Mutating a minibinder against a rubrerythrin domain protein

The target was a rubrerythrin diiron-binding domain-containing protein from unclassified Anaerolineae.

Target sequence: MAHHRGLTALEVLGVAIKSEIEAAALYARMADQVGNASLVAKLNFLRQEEEKHRAILEDVYARQFPDVELQLPAKSLVPVVDATALEGLTIPELFQLAMKAEQISADFYAQEADRSRDEIGRTVLRYLSNVEHSHYKMLETEFELGARFPDYYNVDEFHLGDEMVHVGP

Starting minibinder: MPLLDFDFDDDDDDEIDLLIALIEIASDPPEAVKEGVTPEDVQKLYLALVKALEENGDGDPDFIDTLEELVKDLKKKIKRLQQ

In silico complex, binder last:
């Protein structure tokens, strides 16, 4: 149930931290499935970014709620990032999921920043929304390359117009 | 071609560290004043952060406006604590 009157500051941070953990796990999974070393590096950069976002949010949480043990919500902001749902997805489907996750997170952070009474929380949420839009654009570029060149994701070295065979039989 | 990879790295290193520093000051202004932080230091940190954001393509006007409000209020708090 979406809170029509809004989440509390504590609830927002819990949702955000869980979302960042799940995003990092998604990028790690994507990096494990891709053979393109340049793309692996970009996916690991995105994973590290989400880990840094988690750290900022945990720091804000600890400062604002020093006597409250962090407990993450049971429900995910992006429900399709559950590990079971990820099995059987193709690499392009994983990119589409990541793009959707970035869009949902950016919208959530912007909406909660607009509603926040806490200057620090508002600043962090607007920053994260801004960066998640940048991540969406990076993913969109890689998705379009993979759509145009299907071997892009899975070869050690990408060759256009080369008569060399790709990795494998 | 480290610069192409560094665009990749720039989003991480400078702007996020500057934001964290600003957040730490804003979270406990009395402690920051005790450690010698002045309104001028906050202004310098803000300008460095805005520069990093613009260089990295993260200079969204709504976020910059939010930062300005935070910095304005923080400078007032620090000035009062120094009196």
């Amino acid at each position: 149930m979406a809170h029509h009157r809004g989440l509390t500051a504590l609830e927002v941070l819990g949702v955000a931290i869980k979302s960042e953990i799940e995003a990092a796990a998604l990028y790690a999974r994507m990096a494990d499935q891709v053979g393109n070393a340049s793309l692996v590096a970009k996916l690991n950069f995105l994973r590290q970014e989400e880990e840094k976002h988690r750290a900022i949010l945990e720091d804000v949480y600890a400062r604002q709620f020093p006597d409250v043990e962090l407990q993450l919500p049971a429900k995910s902001l992006v429900p399709v990032v559950d590990a079971t749902a990820l099995e059987g997805l193709t690499i392009p489907e994983l990119f589409q999921l990541a793009m959707k996750a970035e869009q949902i997170s950016a919208d959530f952070y912007a909406q909660e920043a607009d509603r926040s009474r806490d200057e620090i929380g508002r600043t962090v949420l607007r920053y994260l929304s801004n960066v998640e839009h940048s991540h969406y654009k990076m993913l969109e570029t890689e998705f379009e390359l993979g759509a145009r060149f299907p071997d892009y994701y899975n070869v050690d070295e990408f060759h256009l117009g080369d008569e060399m065979v790709h990795v494998g039989p | 071609m480290p610069l192409l990879d560094f665009d990749f790295d720039d989003d991480d290193d400078d702007e996020i560290d500057l934001l964290i520093a600003l957040i730490e000051i804003a979270s406990d202004p009395p402690e920051a004043v005790k450690e010698g932080v002045t309104p001028e230091d906050v202004q310098k940190l803000y300008l460095a952060l805005v520069k990093a954001l613009e260089e990295n393509g993260d200079g969204d006007p709504d976020f910059i406006d939010t930062l300005e409000e935070l910095v304005k209020d923080l400078k007032k708090k620090i000035k009062r604590l120094q009196q």

All structures and binding effects described here were predicted by computer, not measured.

1. The first variant was T66D+D73S. On binder helix 4, T66 lay against the target's R122, T123 and R126, hydrogen bonding to the last, while D73 sat beside the like-charged target residue E119. Computed binding went down, and the starting design remained the incumbent. D66 formed salt bridges with both arginines, and S73 hydrogen bonded to E119. Both changes looked favorable, so the contacts did not explain the decline.

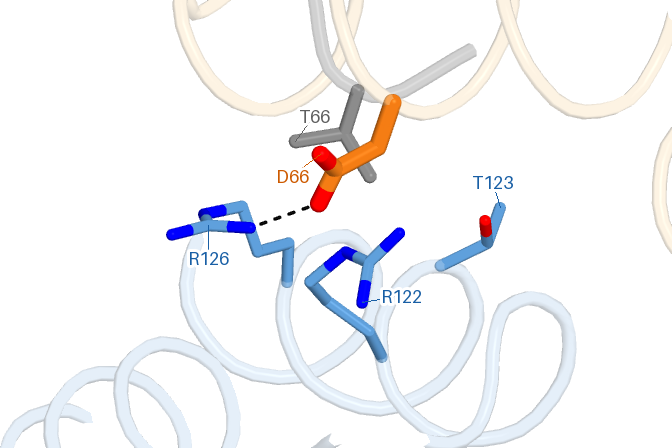
T66D beside target R122, T123 and R126, with the old side chain in gray, the new one in orange and target residues in blue. Here and below, any dashes link polar atoms that lie close in one sampled model; the description keeps to bonds found in a majority of the models.

2. Next came T66D alone, replacing the same threonine beside the target's arginine pair. Predicted affinity held about level, and the mutation was not kept. The salt bridges appeared again, but position 66 lost contact with target T123, and binder D58 lost a backbone hydrogen bond to target N130. Gains and losses may have cancelled. The comparison suggested that D73S had been the liability in the first pairing.

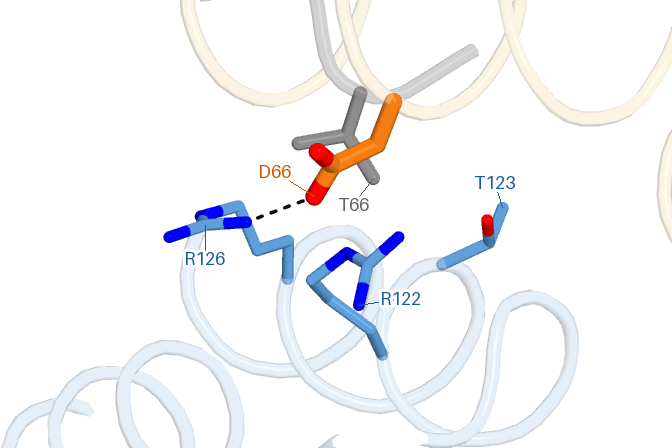
T66D with target residues R122, T123 and R126.

3. D58N removed the charge from a binder loop residue that made a backbone hydrogen bond to target N130 and another hydrogen bond to target S134. The variant tied with the incumbent in silico and was set aside. Asparagine preserved both bonds, suggesting that they did not need a negative charge.

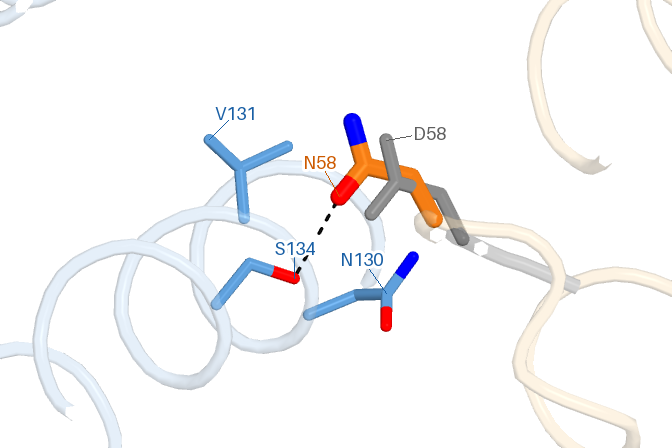
D58N near target N130, V131 and S134.

4. In E15D+L19F+L70V, two mutations fell on binder helix 1, where E15 hydrogen bonded to target Y127 and L19 rested against it. On helix 4, L70 touched target E119 and T123. Predicted affinity fell sharply. F19 reached target T123, V124 and Y127, but the shorter D15 lost the hydrogen bond and V70 no longer met T123. Either shortening, or crowding by the new ring, could have been responsible.

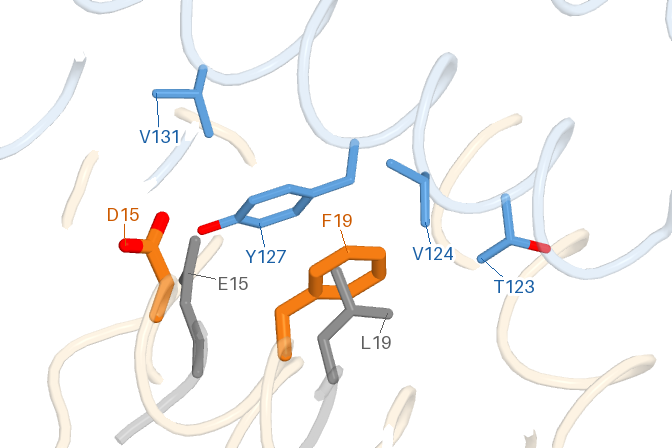
L19F and E15D among target T123, V124, Y127 and V131.

5. L53M replaced a leucine on binder helix 3 that also leaned on target Y127. Computed binding was essentially unchanged, so the leucine stayed. Methionine only grazed target Y127 and N130, which suggested that a looser contact was tolerable from another sizeable hydrophobic residue.

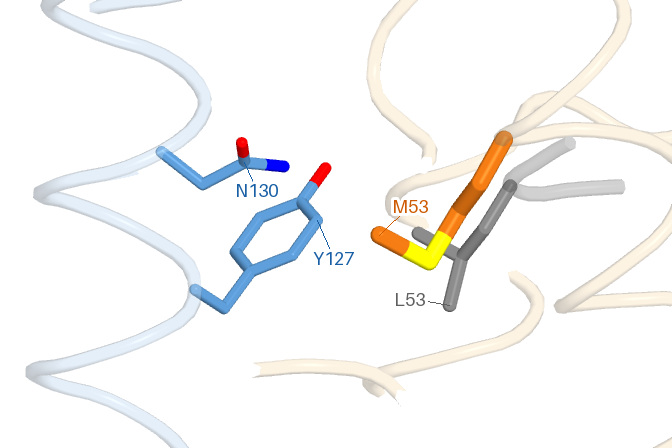
L53M beside target Y127 and N130.

6. F8Y+D13E+F63Y made three conservative swaps. In the binder's opening loop, F8 touched target A41, K42 and F45, and D13 formed a salt bridge with target K52. On helix 4, F63 covered target T123, R126 and Y127. The variant underperformed the incumbent in silico. Y63 kept the same partners, but neither Y8 nor E13 held a lasting contact. The loosened loop was a plausible cause, although binder D14 took over the bridge to K52.

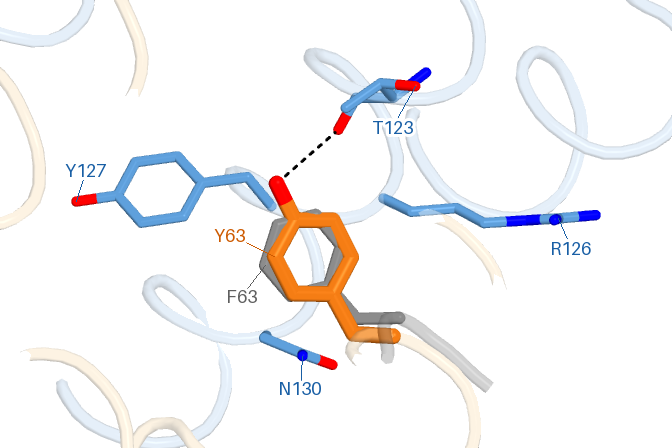
F63Y with target T123, R126, Y127 and N130.

7. F8L+S27L+F63L put leucine at three binder sites: F8 by target A41, K42 and F45, S27 against target R63, and F63 over target T123, R126 and Y127. The combination was predicted to weaken binding greatly. The binder could not be placed reliably on the target, leaving no contacts from which to assign blame.

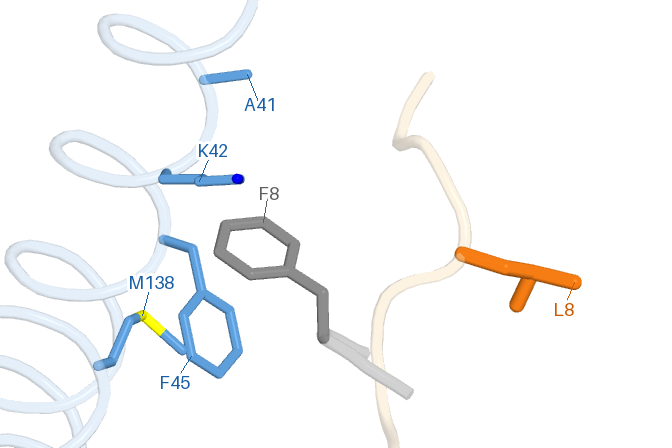
F8L near target A41, K42, F45 and M138, with the variant laid onto the incumbent's pose.

8. F63L by itself trimmed the binder side chain facing target T123, R126 and Y127. Computed binding went up, and this variant became the incumbent. L63 retained R126 and Y127, while binder L67 now reached T123. A smaller, nonaromatic residue may have let helix 4 settle more comfortably. The previous collapse therefore seemed to involve F8L, S27L or the combination.

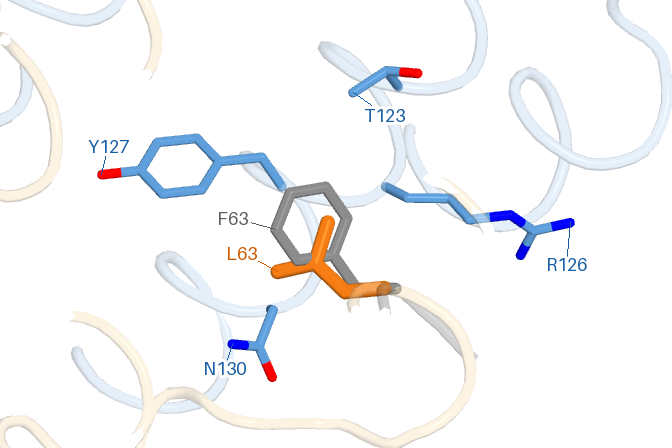
F63L facing target T123, R126, Y127 and N130.

9. With F63L in place, E24D shortened an acidic residue on binder helix 1 that sat near the target's own acidic D59. Predicted affinity scarcely moved, and E24 was retained. D24 gained a salt bridge to target R63 but remained close to D59, so lingering repulsion may have limited any benefit.

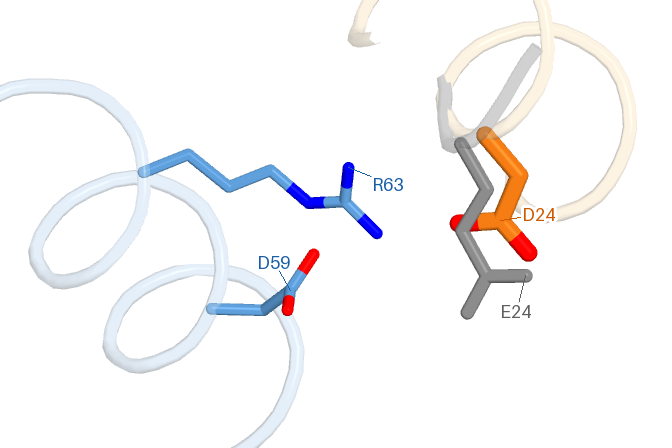
E24D near target D59 and R63.

10. I16W+I20W+L70K altered three hydrophobic binder contacts: I16 with target K52 and Y127, I20 with target I56, and L70 with target E119 and T123. Computed binding dropped steeply, and no dependable bound arrangement emerged. Two tryptophans may have been too bulky for helix 1, or lysine a poor substitute for leucine's packing despite the nearby acid. The variant could not separate these possibilities.

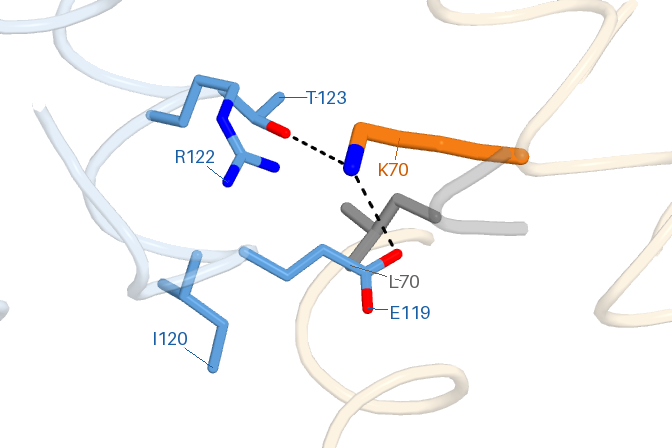
L70K with target E119, I120, R122 and T123.

11. The next variant was E24N+A26L+D62H. Binder E24 lay near target D59, A26 touched target I120, and D62 just brushed target R126. It underperformed by a wide margin in silico. N24 hydrogen bonded to target R63 and the other two kept their partners, but the binder shifted, and its T66 lost target T123. The larger L26 might have pushed it out of position, though that mutation was never isolated.

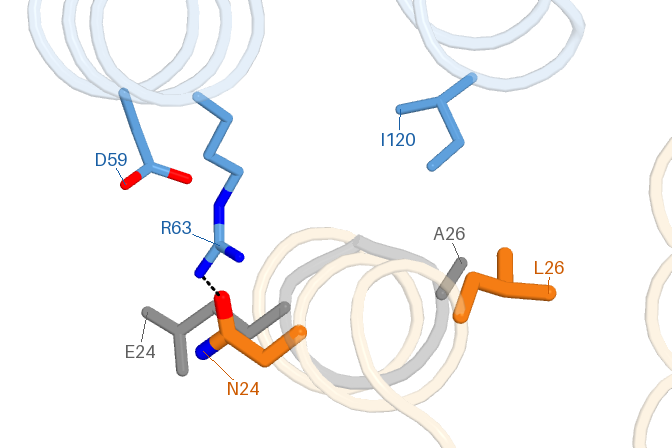
E24N and A26L beside target D59, R63 and I120.

12. S27L+T66D paired two earlier mutations. In the incumbent, S27 touched only target R63, while T66 touched target T123 and hydrogen bonded to target R126. Predicted affinity rose, and both joined F63L in the new incumbent. L27 spread across target D59, V60, R63 and I120, and D66 bridged target R122 and R126. Binder I23 also gained target I56, and binder D17 replaced D13 as the partner of target K52. Since T66D alone had been neutral, leucine filling a partly hydrophobic patch was the likelier contributor, though that earlier test lacked F63L.

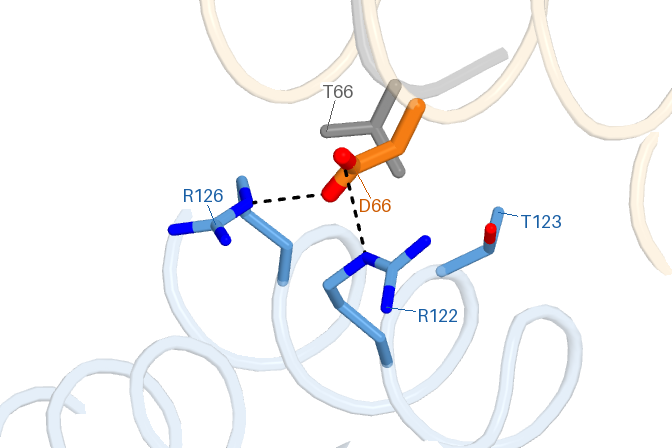
T66D facing target R122, T123 and R126.

13. I16V+D28G+L70H changed binder I16, which lay against target K52 and Y127, the loop residue D28, which formed a salt bridge with target R63, and L70, which met target E119 and T123. The trio was predicted to weaken binding severely, and the binder's placement became uncertain. Reduced hydrophobic packing and removal of the bridging acid were both possible causes.

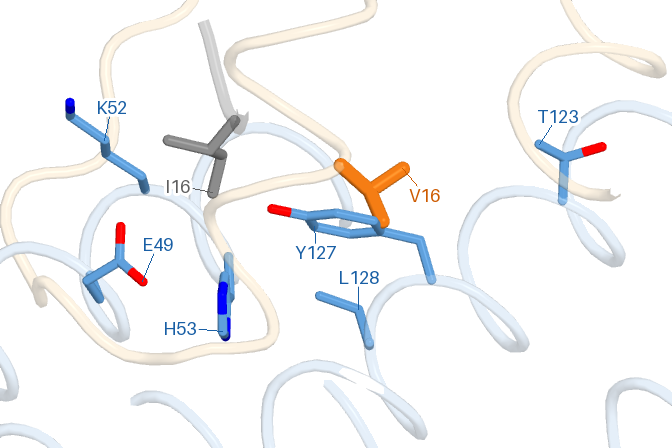
I16V overlaid on the incumbent's pose, among target residues including K52, H53 and Y127.

14. D28G+L67R replaced the same binder aspartate beside target R63, along with the leucine resting on target T123. Predicted affinity fell a long way, again without a trustworthy model of the complex. D28G was common to this variant and the previous one, and glycine may have loosened the loop. However, a long, charged arginine near the target's R122 and R126 could also have done the damage.

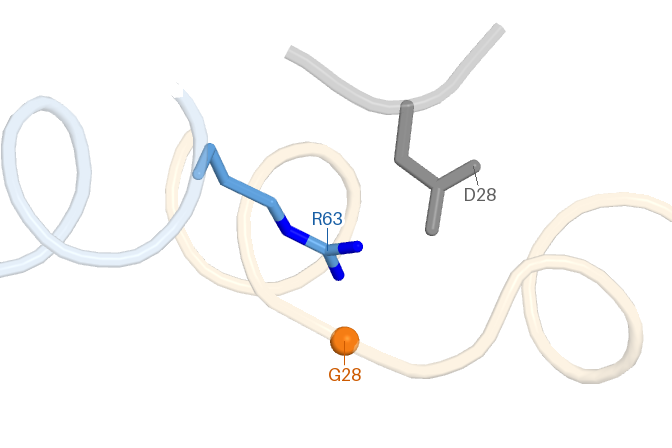
D28G beside target R63, with the variant superimposed on the incumbent's pose.

15. I16Y+D73S exchanged the binder isoleucine touching target K52 and Y127 and the aspartate next to target E119. Computed binding stayed about the same, and the incumbent stood. Y16 kept both partners and hydrogen bonded to the K52 backbone, while S73 hydrogen bonded to E119. Losses elsewhere may have offset these bonds: binder L19 left target I56, and binder D58 lost its bond to target S134.

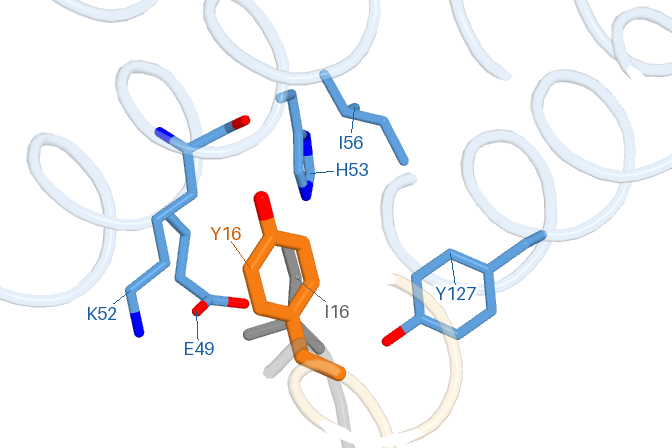
I16Y with target E49, K52, H53, I56 and Y127.

16. I16F placed a plain aromatic ring at that same binder site against target K52 and Y127. The variant matched the incumbent in silico and was not adopted. F16 touched the same two residues, and binder L19 and D58 lost the same contacts as in the previous variant. The site apparently had room for a single ring without gaining from that alone.

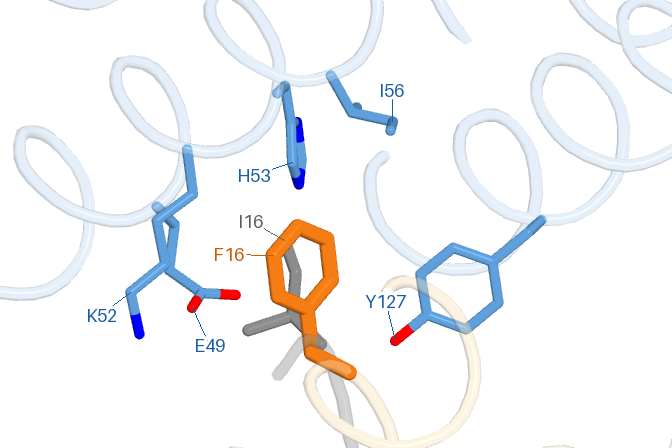
I16F among target E49, K52, H53, I56 and Y127.

17. I16F+I20E+D58F combined that swap beside target K52 and Y127 with changes to binder I20, which touched target I56, and D58, which hydrogen bonded to target S134. The variant outperformed the incumbent in silico, and all three mutations were carried forward. F16 now also reached I56, E20 still lay against it, and F58 covered target N130, V131 and S134. Binder E24 gained a salt bridge to target R63, and binder D60 a hydrogen bond to N130. With I16F neutral alone, the broader packing of F58 was an appealing explanation, but I20E or cooperation among the three could not be excluded.

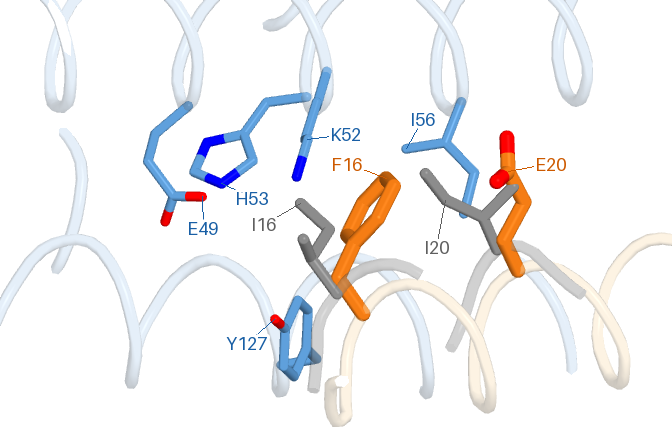
I16F and I20E near target E49, K52, H53, I56 and Y127.

18. D28Q+L53V changed binder D28, by now only skimming target R63, and L53, which rested on target Y127. Computed binding went down drastically, and the incumbent was kept. No reliable docking remained to interpret. Valine is shorter than leucine and less suited to helices, so it may have undermined helix 3, but the loss of D28 was also a candidate.

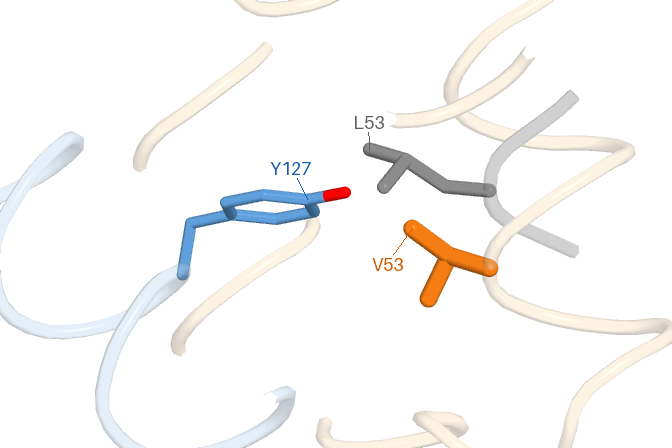
L53V beside target Y127.

The best design overall was variant 17, carrying I16F+I20E+S27L+D58F+F63L+T66D. Its predicted binding was far stronger than the starting design's, and its interface was modelled with confidence.

Final sequence: MPLLDFDFDDDDDDEFDLLEALIEIALDPPEAVKEGVTPEDVQKLYLALVKALEENGFGDPDLIDDLEELVKDLKKKIKRLQQ

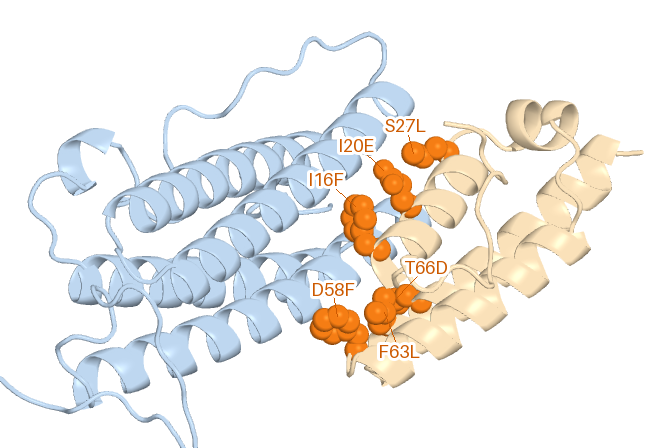
The whole final complex, with the target in pale blue, the binder in pale orange and the side chains that differ from the start as orange spheres.

Overall, the predictions favored a hydrophobic center with charged partners around it. Target Y127 was the hub, surrounded by binder F16, L19, L53 and L63 and hydrogen bonded by binder E15. Binder position 63 did better with leucine than with phenylalanine, while position 16 accepted isoleucine or a single aromatic ring. Binder I23, A26 and L27 covered the target's I56, V60, I120 and V124 patch, and binder L67 and L70 covered target T123. Larger hydrophobic residues at binder positions 27 and 58 widened the contact, although each was favored only alongside other mutations.

At the edges, the best model paired binder acids with target arginines: E24 with R63, D66 with R122 and R126, and E69 with R122. Adding salt bridges alone, however, did not raise predicted affinity. The predictions disfavored variants that put tryptophans at binder positions 16 and 20, enlarged A26, shortened E15 or L53, put arginine at 67, or replaced F8, D28 or L70. Those mutations all came in combinations, and F8 and D28 were not among the final design's firm contacts, so each is a caution rather than a proven cause.